Student: The target is fatty acid-binding protein 9-like, from Branchiostoma.

Target sequence: MSIADHNGTWKQISAENFLPLLDVIGVSDEVRGRFKANDAALVTSVAVEGDTVTWTTGTQTGITISKNTYNWGQEFEEASLDGKRRMTVHTYEGGSKILTVIPNFDGQGTPMNMTREVVDGKKVVIISFKGITANLIYEKV

Starting binder: SLRERLSEAYKKFDDDEEFAKAAKEIVDKILEEFEKDPELAKAVDQEEELKKLKNEKFPKADVFFAAYQAIAKMEYARARR

Predicted structure:
Amino acid sequence: MSIADHNGTWKQISAENFLPLLDVIGVSDEVRGRFKANDAALVTSVAVEGDTVTWTTGTQTGITISKNTYNWGQEFEEASLDGKRRMTVHTYEGGSKILTVIPNFDGQGTPMNMTREVVDGKKVVIISFKGITANLIYEKV
Amino acid sequence: SLRERLSEAYKKFDDDEEFAKAAKEIVDKILEEFEKDPELAKAVDQEEELKKLKNEKFPKADVFFAAYQAIAKMEYARARR
């Protein structure tokens, strides 16, 4: 198990509690459209050099969706699920597991937590905010 | 605004013909702004990808993703001026 396990093409196969999560966040129509667009398969490319990570997400047709370079455990400004930019920390937890914290997601001190892990050929993404926990499952295609 | 146009495109997402029309208008508008503001185009760094969307057939999801990301980056770049 390693961070390299995230490399590949992934298609979402379930999205438990995700719509309730979006409701609690209070997302706009265009943000909902972004998540409707996530139904397509997404390509993940991860490069790790020391503590420095370059994480790229794109489409199978070669469109880059995001490319972020960051250091494990160091806060930086990143675009969140709703497109707003927030201070974010990604922490390596061993194996393929990544913990992500956005300490002040709502500007009122409420954090959002996310974990990403590859288990038995599936990518498991768990997102928690204001008592709602969403569980997104992806399979490799 | 570009955000309003994107919201309207989302409302048409399940109608392939109407979505394609709305999405093309958004991409054209973004590229026009890049032509008028080369520093913005450089900061966003999506001009070539958006040109591909304009001239080639892509899945609806890909088009929406690209437009969404470009608009978000444009707003961020402009806010920092």
């Amino acid at each position: 198990m390693s961070i390299a396990d995230h490399n590949g093409t992934w298609k979402q196969i379930s999205a438990e509690n995700f719509l309730p999560l979006l409701d609690v966040i209070g997302v706009s129509d265009e943000v909902r459209g972004r998540f409707k667009a996530n139904d397509a398969a997404l390509v993940t490319s991860v490069a790790v050099e020391g503590d420095t990570v370059t994480w790229t997400t794109g489409t199978q047709t070669g469109i880059t969706i995001s490319k972020n370079t960051y250091n494990w455990g160091q806060e930086f400004e990143e675009a969140s699920l709703d497109g707003k930019r927030r201070m974010t920390v990604h922490t390596y937890e061993g194996g393929s597991k990544i913990l992500t914290v956005i300490p002040n997601f709502d500007g009122q001190g409420t954090p959002m937590n996310m974990t990403r892990e590859v288990v038995d050929g599936k990518k498991v993404v768990i997102i928690s905010f204001k008592g709602i926990t969403a569980n997104l499952i992806y399979e490799k295609v | 605004s570009l955000r309003e146009r994107l919201s309207e495109a989302y409302k048409k997402f399940d109608d392939d013909e109407e979505f394609a029309k709305a999405a093309k208008e958004i991409v054209d508008k973004i590229l026009e702004e890049f032509e008028k503001d080369p520093e913005l185009a450089k900061a966003v760094d999506q001009e070539e990808e958006l040109k591909k969307l304009k001239n080639e057939k892509f899945p609806k999801a890909d088009v929406f993703f690209a437009a969404y990301q470009a608009i978000a980056k444009m707003e961020y770049a402009r806010a920092r001026r």

Tutor: All structures and binding changes here are computed predictions for each variant, not measurements.

Student: What does F65->W, in the binder's helix 5, do in the first trial?

Tutor: It leaves predicted binding about the same, so the starting design remains the parent. Phenylalanine lies against target R34, A37, N38, L42 and I65. The larger tryptophan keeps only R34 and I65, and binder helix 1 loses contacts with target D29 and E30. The contacts don't explain why these losses cost so little.

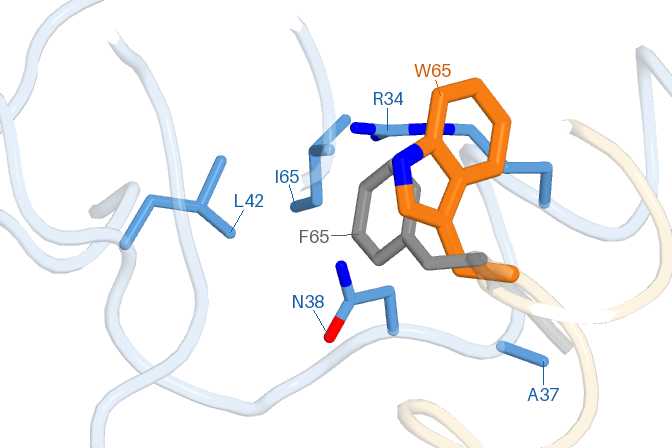
F65->W, with the old side chain in gray, the new in orange, and target R34, A37, N38, L42 and I65 in blue. The close-ups each come from a single predicted structure, whose polar contacts are dashed; only those that persist from model to model count as bonds in the text.

Student: What about S7->H/P59->N, in helix 1 and a loop?

Tutor: The pair ranks lower and is dropped. In the parent, binder S7 hydrogen-bonds to target D29, and binder P59 rests on target T61. The variant has no reliable placement, and neither swap can be blamed individually.

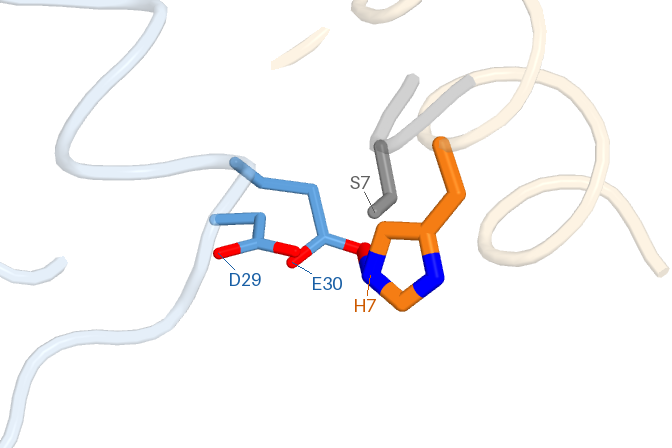
S7->H beside target D29 and E30.

Student: And F64->H, in helix 5?

Tutor: That is predicted to improve binding and becomes the parent. Phenylalanine covers target E30, G33, R34 and A37, while histidine touches only E30. The binder shifts, giving up some helix 1 contacts, and its S7, K52 and Y68 gain hydrogen bonds to target E30, the G62 backbone and S28, respectively. A smaller, polar ring may suit this charged patch better.

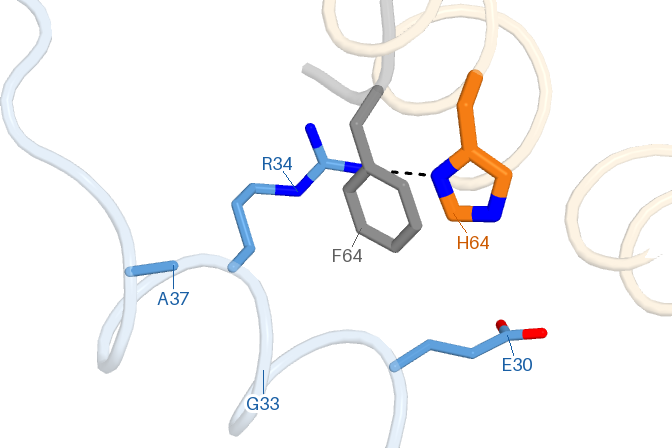
F64->H with target E30, G33, R34 and A37.

Student: How does A72->R fare, further along that helix?

Tutor: It ranks far lower, so alanine stays. Alanine only grazes target D82 and G83, and the arginine variant cannot be positioned with confidence. There may be too little room for a long side chain, even with an acidic residue nearby.

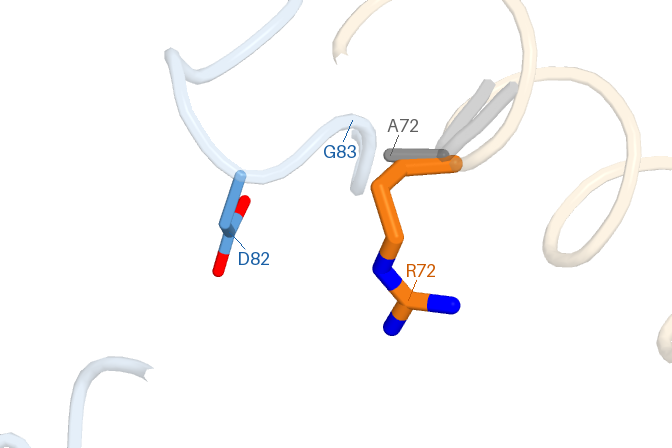
A72->R laid onto the parent's pose, near target D82 and G83.

Student: What happens with L53->N, in helix 4?

Tutor: It is predicted to impair binding severely and is discarded. Leucine makes only marginal contact with target I63, yet with asparagine the binding arrangement becomes uncertain. Perhaps the position needs a nonpolar side chain, or asparagine weakens the helix.

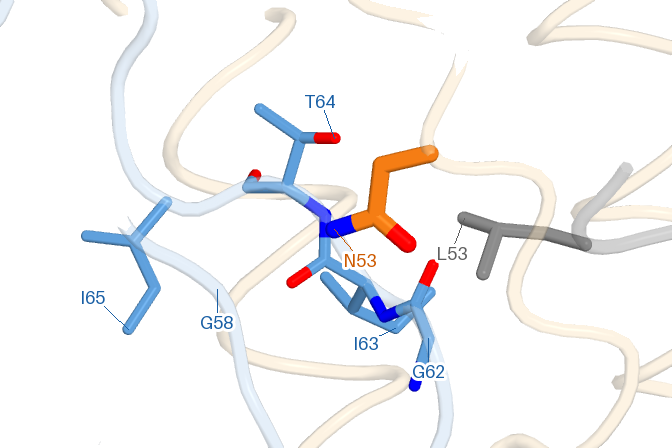
L53->N overlaid on the parent's pose, with target G62, I63, T64 and I65.

Student: And Y76->Q, in helix 5?

Tutor: This ranks lower, and the parent stands. Tyrosine lies along target G83, K84 and R85. Glutamine may fail to replace that packing, though there is no dependable pose to check.

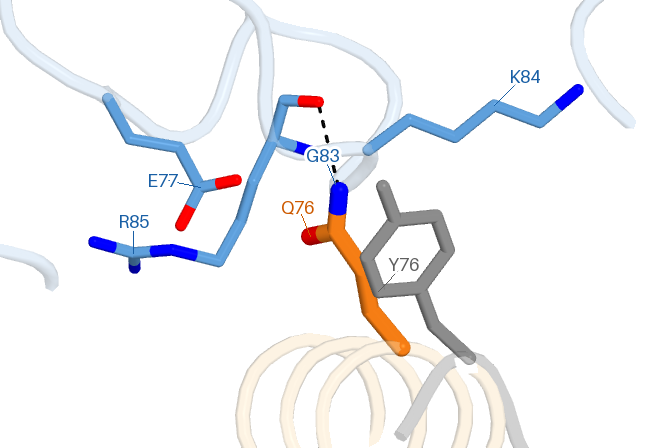
Y76->Q near target E77, G83, K84 and R85.

Student: Back at binder position 65, what does F65->M do?

Tutor: Methionine ranks higher and is carried forward. It touches target R34 and I65, just as phenylalanine does in this parent, while binder Y68 loses its hydrogen bond to target S28. A flexible nonpolar chain might fit more comfortably, but the contacts don't account for the gain.

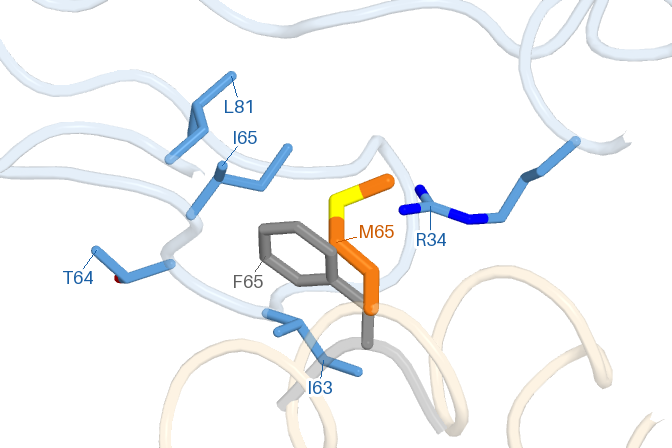
F65->M among target R34, I63, T64, I65 and L81.

Student: What about E49->Y/F58->Y, in helix 4 and the loop after it?

Tutor: Together they are predicted to impair binding greatly, so neither is kept. In the parent, binder E49 hydrogen-bonds to the side chain and backbone of target T64, and binder F58 sits against target T61 and I63. The variant's placement is unresolved, and this trial cannot separate the two effects.

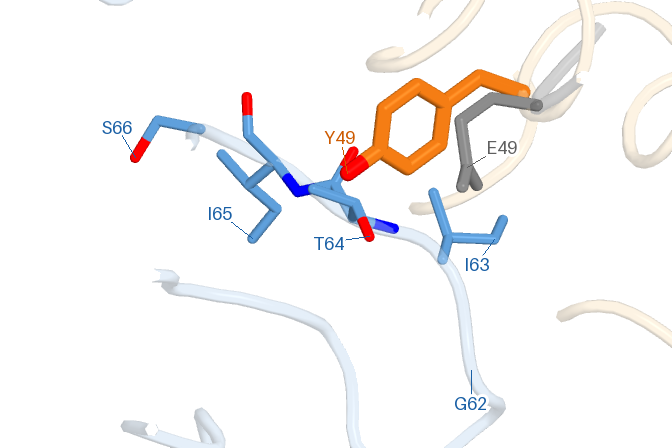
E49->Y superimposed on the parent's pose, with target I63, T64, I65 and S66.

Student: And E49->L alone?

Tutor: It also ranks far lower, so glutamate remains. No trustworthy pose emerges, and leucine's side chain cannot hydrogen-bond to target T64. Both variants at this position remove the carboxylate, which suggests that its polar contacts matter.

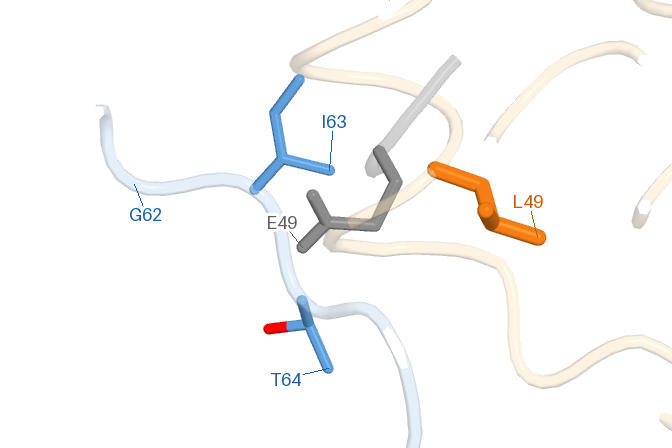
E49->L laid onto the parent's pose, beside target G62, I63 and T64.

Student: What comes of Y68->L, in helix 5?

Tutor: The design ranks far below the parent, which is retained. Tyrosine leans on target V31, whereas leucine leaves the binder's position in doubt. Being hydrophobic is apparently not enough here, and the ring's reach or its hydroxyl may be needed.

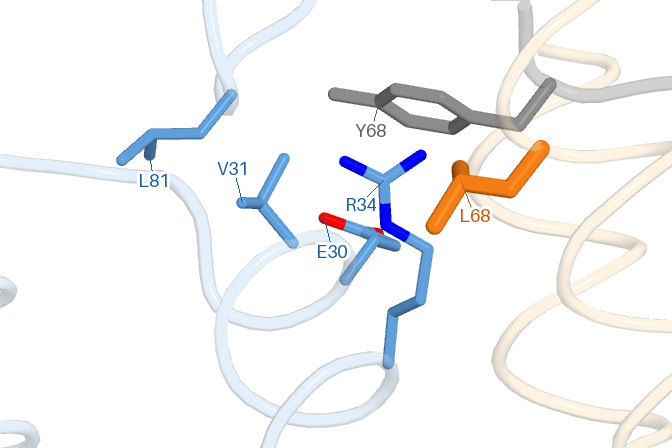
Y68->L with target E30, V31, R34 and L81.

Student: How about K73->R, in the same helix?

Tutor: This swap is predicted to improve binding and joins the parent. Both residues are positive and both touch target G83. Arginine offers more ways to donate hydrogen bonds, but no new contact appears at this stage to explain the benefit.

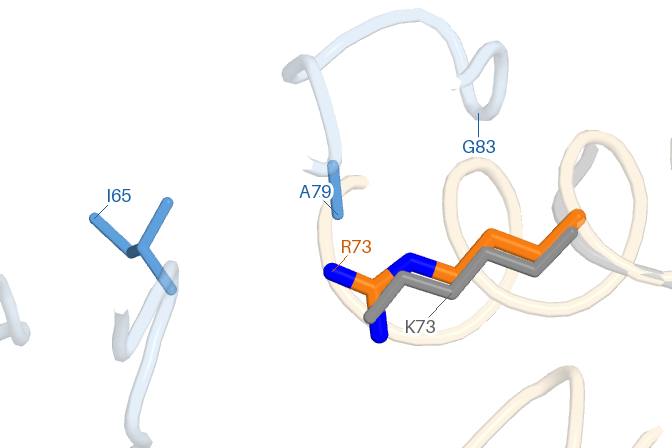
K73->R near target I65, A79 and G83.

Student: And A61->S, early in helix 5?

Tutor: The ranking hardly moves, so the parent keeps alanine. Either small residue just brushes target R34, and the added hydroxyl seems to contribute little.

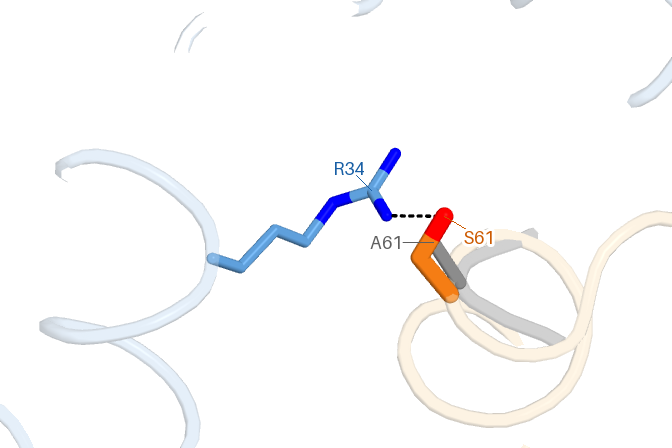
A61->S beside target R34.

Student: What does Q69->E do, in the middle of that helix?

Tutor: It is predicted to impair binding sharply and is set aside. Glutamine hydrogen-bonds to the backbone of target I65, while glutamate merely skims target I65, A79 and R85. The binder shifts: its H64 and Y68 gain contacts, but its R73 and Y76 lose contacts along target G83 to R85. Glutamine's amide can donate hydrogen bonds and a charged carboxylate cannot, which may be the crucial difference.

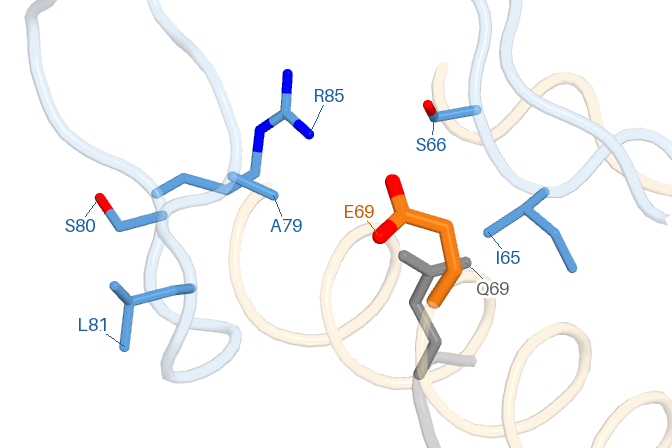
Q69->E among target I65, S66, A79, L81 and R85.

Student: Returning to helix 4, what about L53->V?

Tutor: Valine ranks higher, giving a new parent. It settles against target I63, which leucine scarcely reaches, and binder K52 now meets I63 too. Taken with the asparagine result, this suggests a preference for a compact nonpolar side chain.

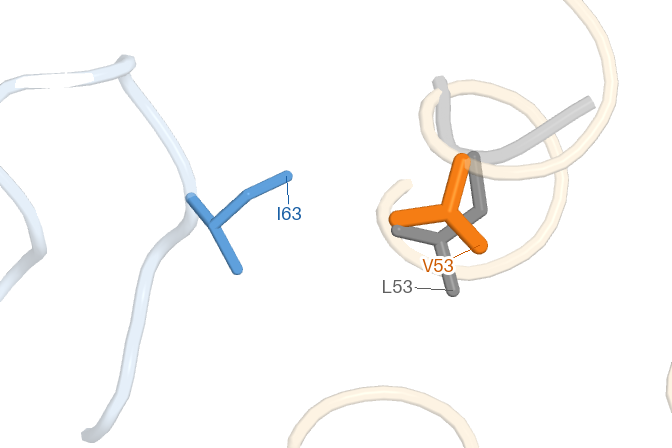
L53->V beside target I63.

Student: And M65->W/Y76->D, both in helix 5?

Tutor: The combination is predicted to improve binding, and both swaps are kept. Tryptophan retains methionine's contacts with target R34 and I65 but loses one with I63. Aspartate covers less than tyrosine, though it still touches target K84 and hydrogen-bonds to the R85 backbone. Elsewhere, binder D62 gains a hydrogen bond to target T59, and binder H64 and Q69 gain packing against target R34 and I65, respectively. Neither swap can take sole credit, since tryptophan's earlier neutral result comes from a different parent.

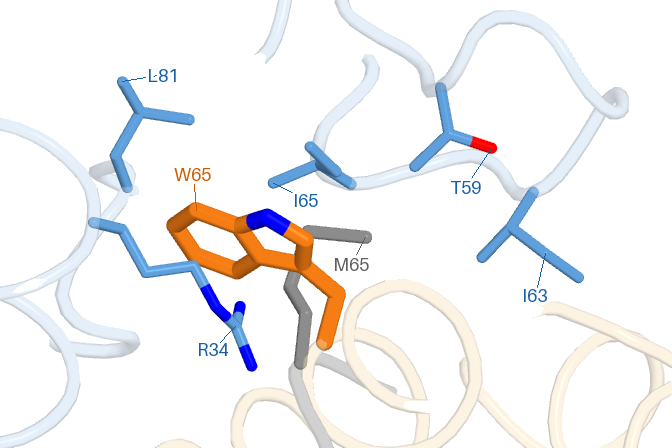
M65->W with target R34, T59, I63, I65 and L81.

Student: What does D76->S do from there?

Tutor: It ranks lower, so aspartate stays. Serine has only glancing contact with target G83 and R85, losing both the K84 packing and the R85 backbone bond. A new hydrogen bond from the backbone of binder A43 to target R85 apparently fails to compensate.

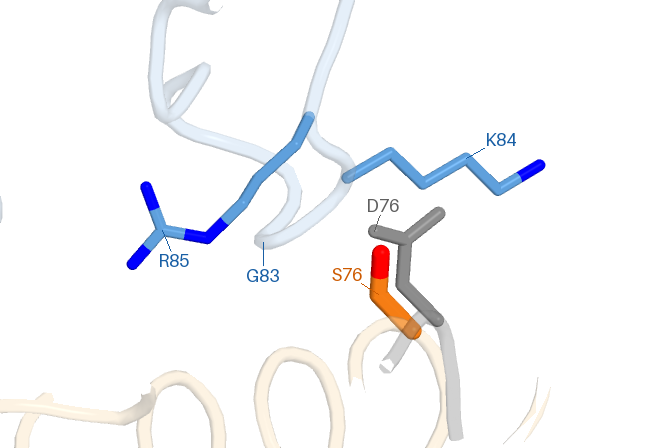
D76->S near target G83, K84 and R85.

Student: Which design is best overall?

Tutor: The one carrying L53->V/F64->H/F65->W/K73->R/Y76->D. It ranks far higher than the start, and its interface is predicted with confidence.

Its sequence: SLRERLSEAYKKFDDDEEFAKAAKEIVDKILEEFEKDPELAKAVDQEEELKKVKNEKFPKADVHWAAYQAIARMEDARARR

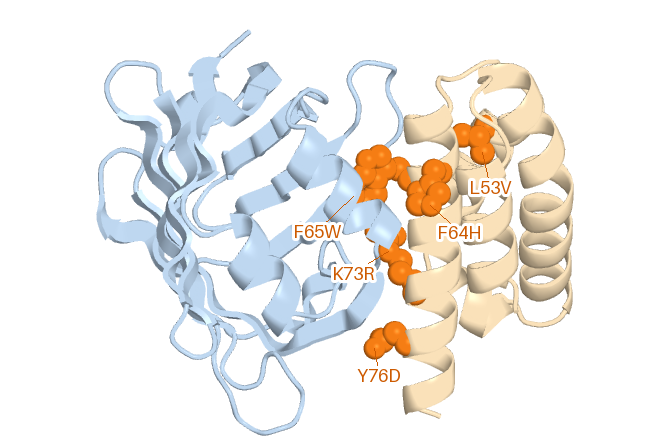
The final complex, with the target pale blue, the binder pale orange and the side chains that differ from the start as orange spheres.

Student: So what does this target want from a binder?

Tutor: The predictions favor an interface centered on binder helix 5, mixing side-chain packing with hydrogen bonds to the target's backbone. Facing the target's helix, they favor a polar histidine at binder position 64, against target E30 and R34, and tyrosine at 68, against target V31. Binder position 65 takes a large hydrophobic residue, such as methionine or tryptophan, spanning target R34 and I65.

Hydrogen-bond donors suit binder positions 69 and 73. In the final model, Q69 bonds to the backbone of target I65, L81 and G83, and R73 to that of target I65. At binder position 76, aspartate or tyrosine reaches target K84 and the R85 backbone. Binder D62 bonds to target T59 and T61, and binder R80 forms a salt bridge with target E77, though no trial tests either.

Outside that helix, the models favor glutamate at binder position 49 for target T64, and a compact valine at 53 for target I63, with binder F58 and P59 covering target T61.

The predictions argue against a long charged residue at binder position 72, an acid at 69, asparagine at 53, leucine at 49 or 68, and glutamine or serine at 76. They also suggest care with residues that hardly meet the target, since swaps at binder positions 53 and 72 can bring large predicted losses.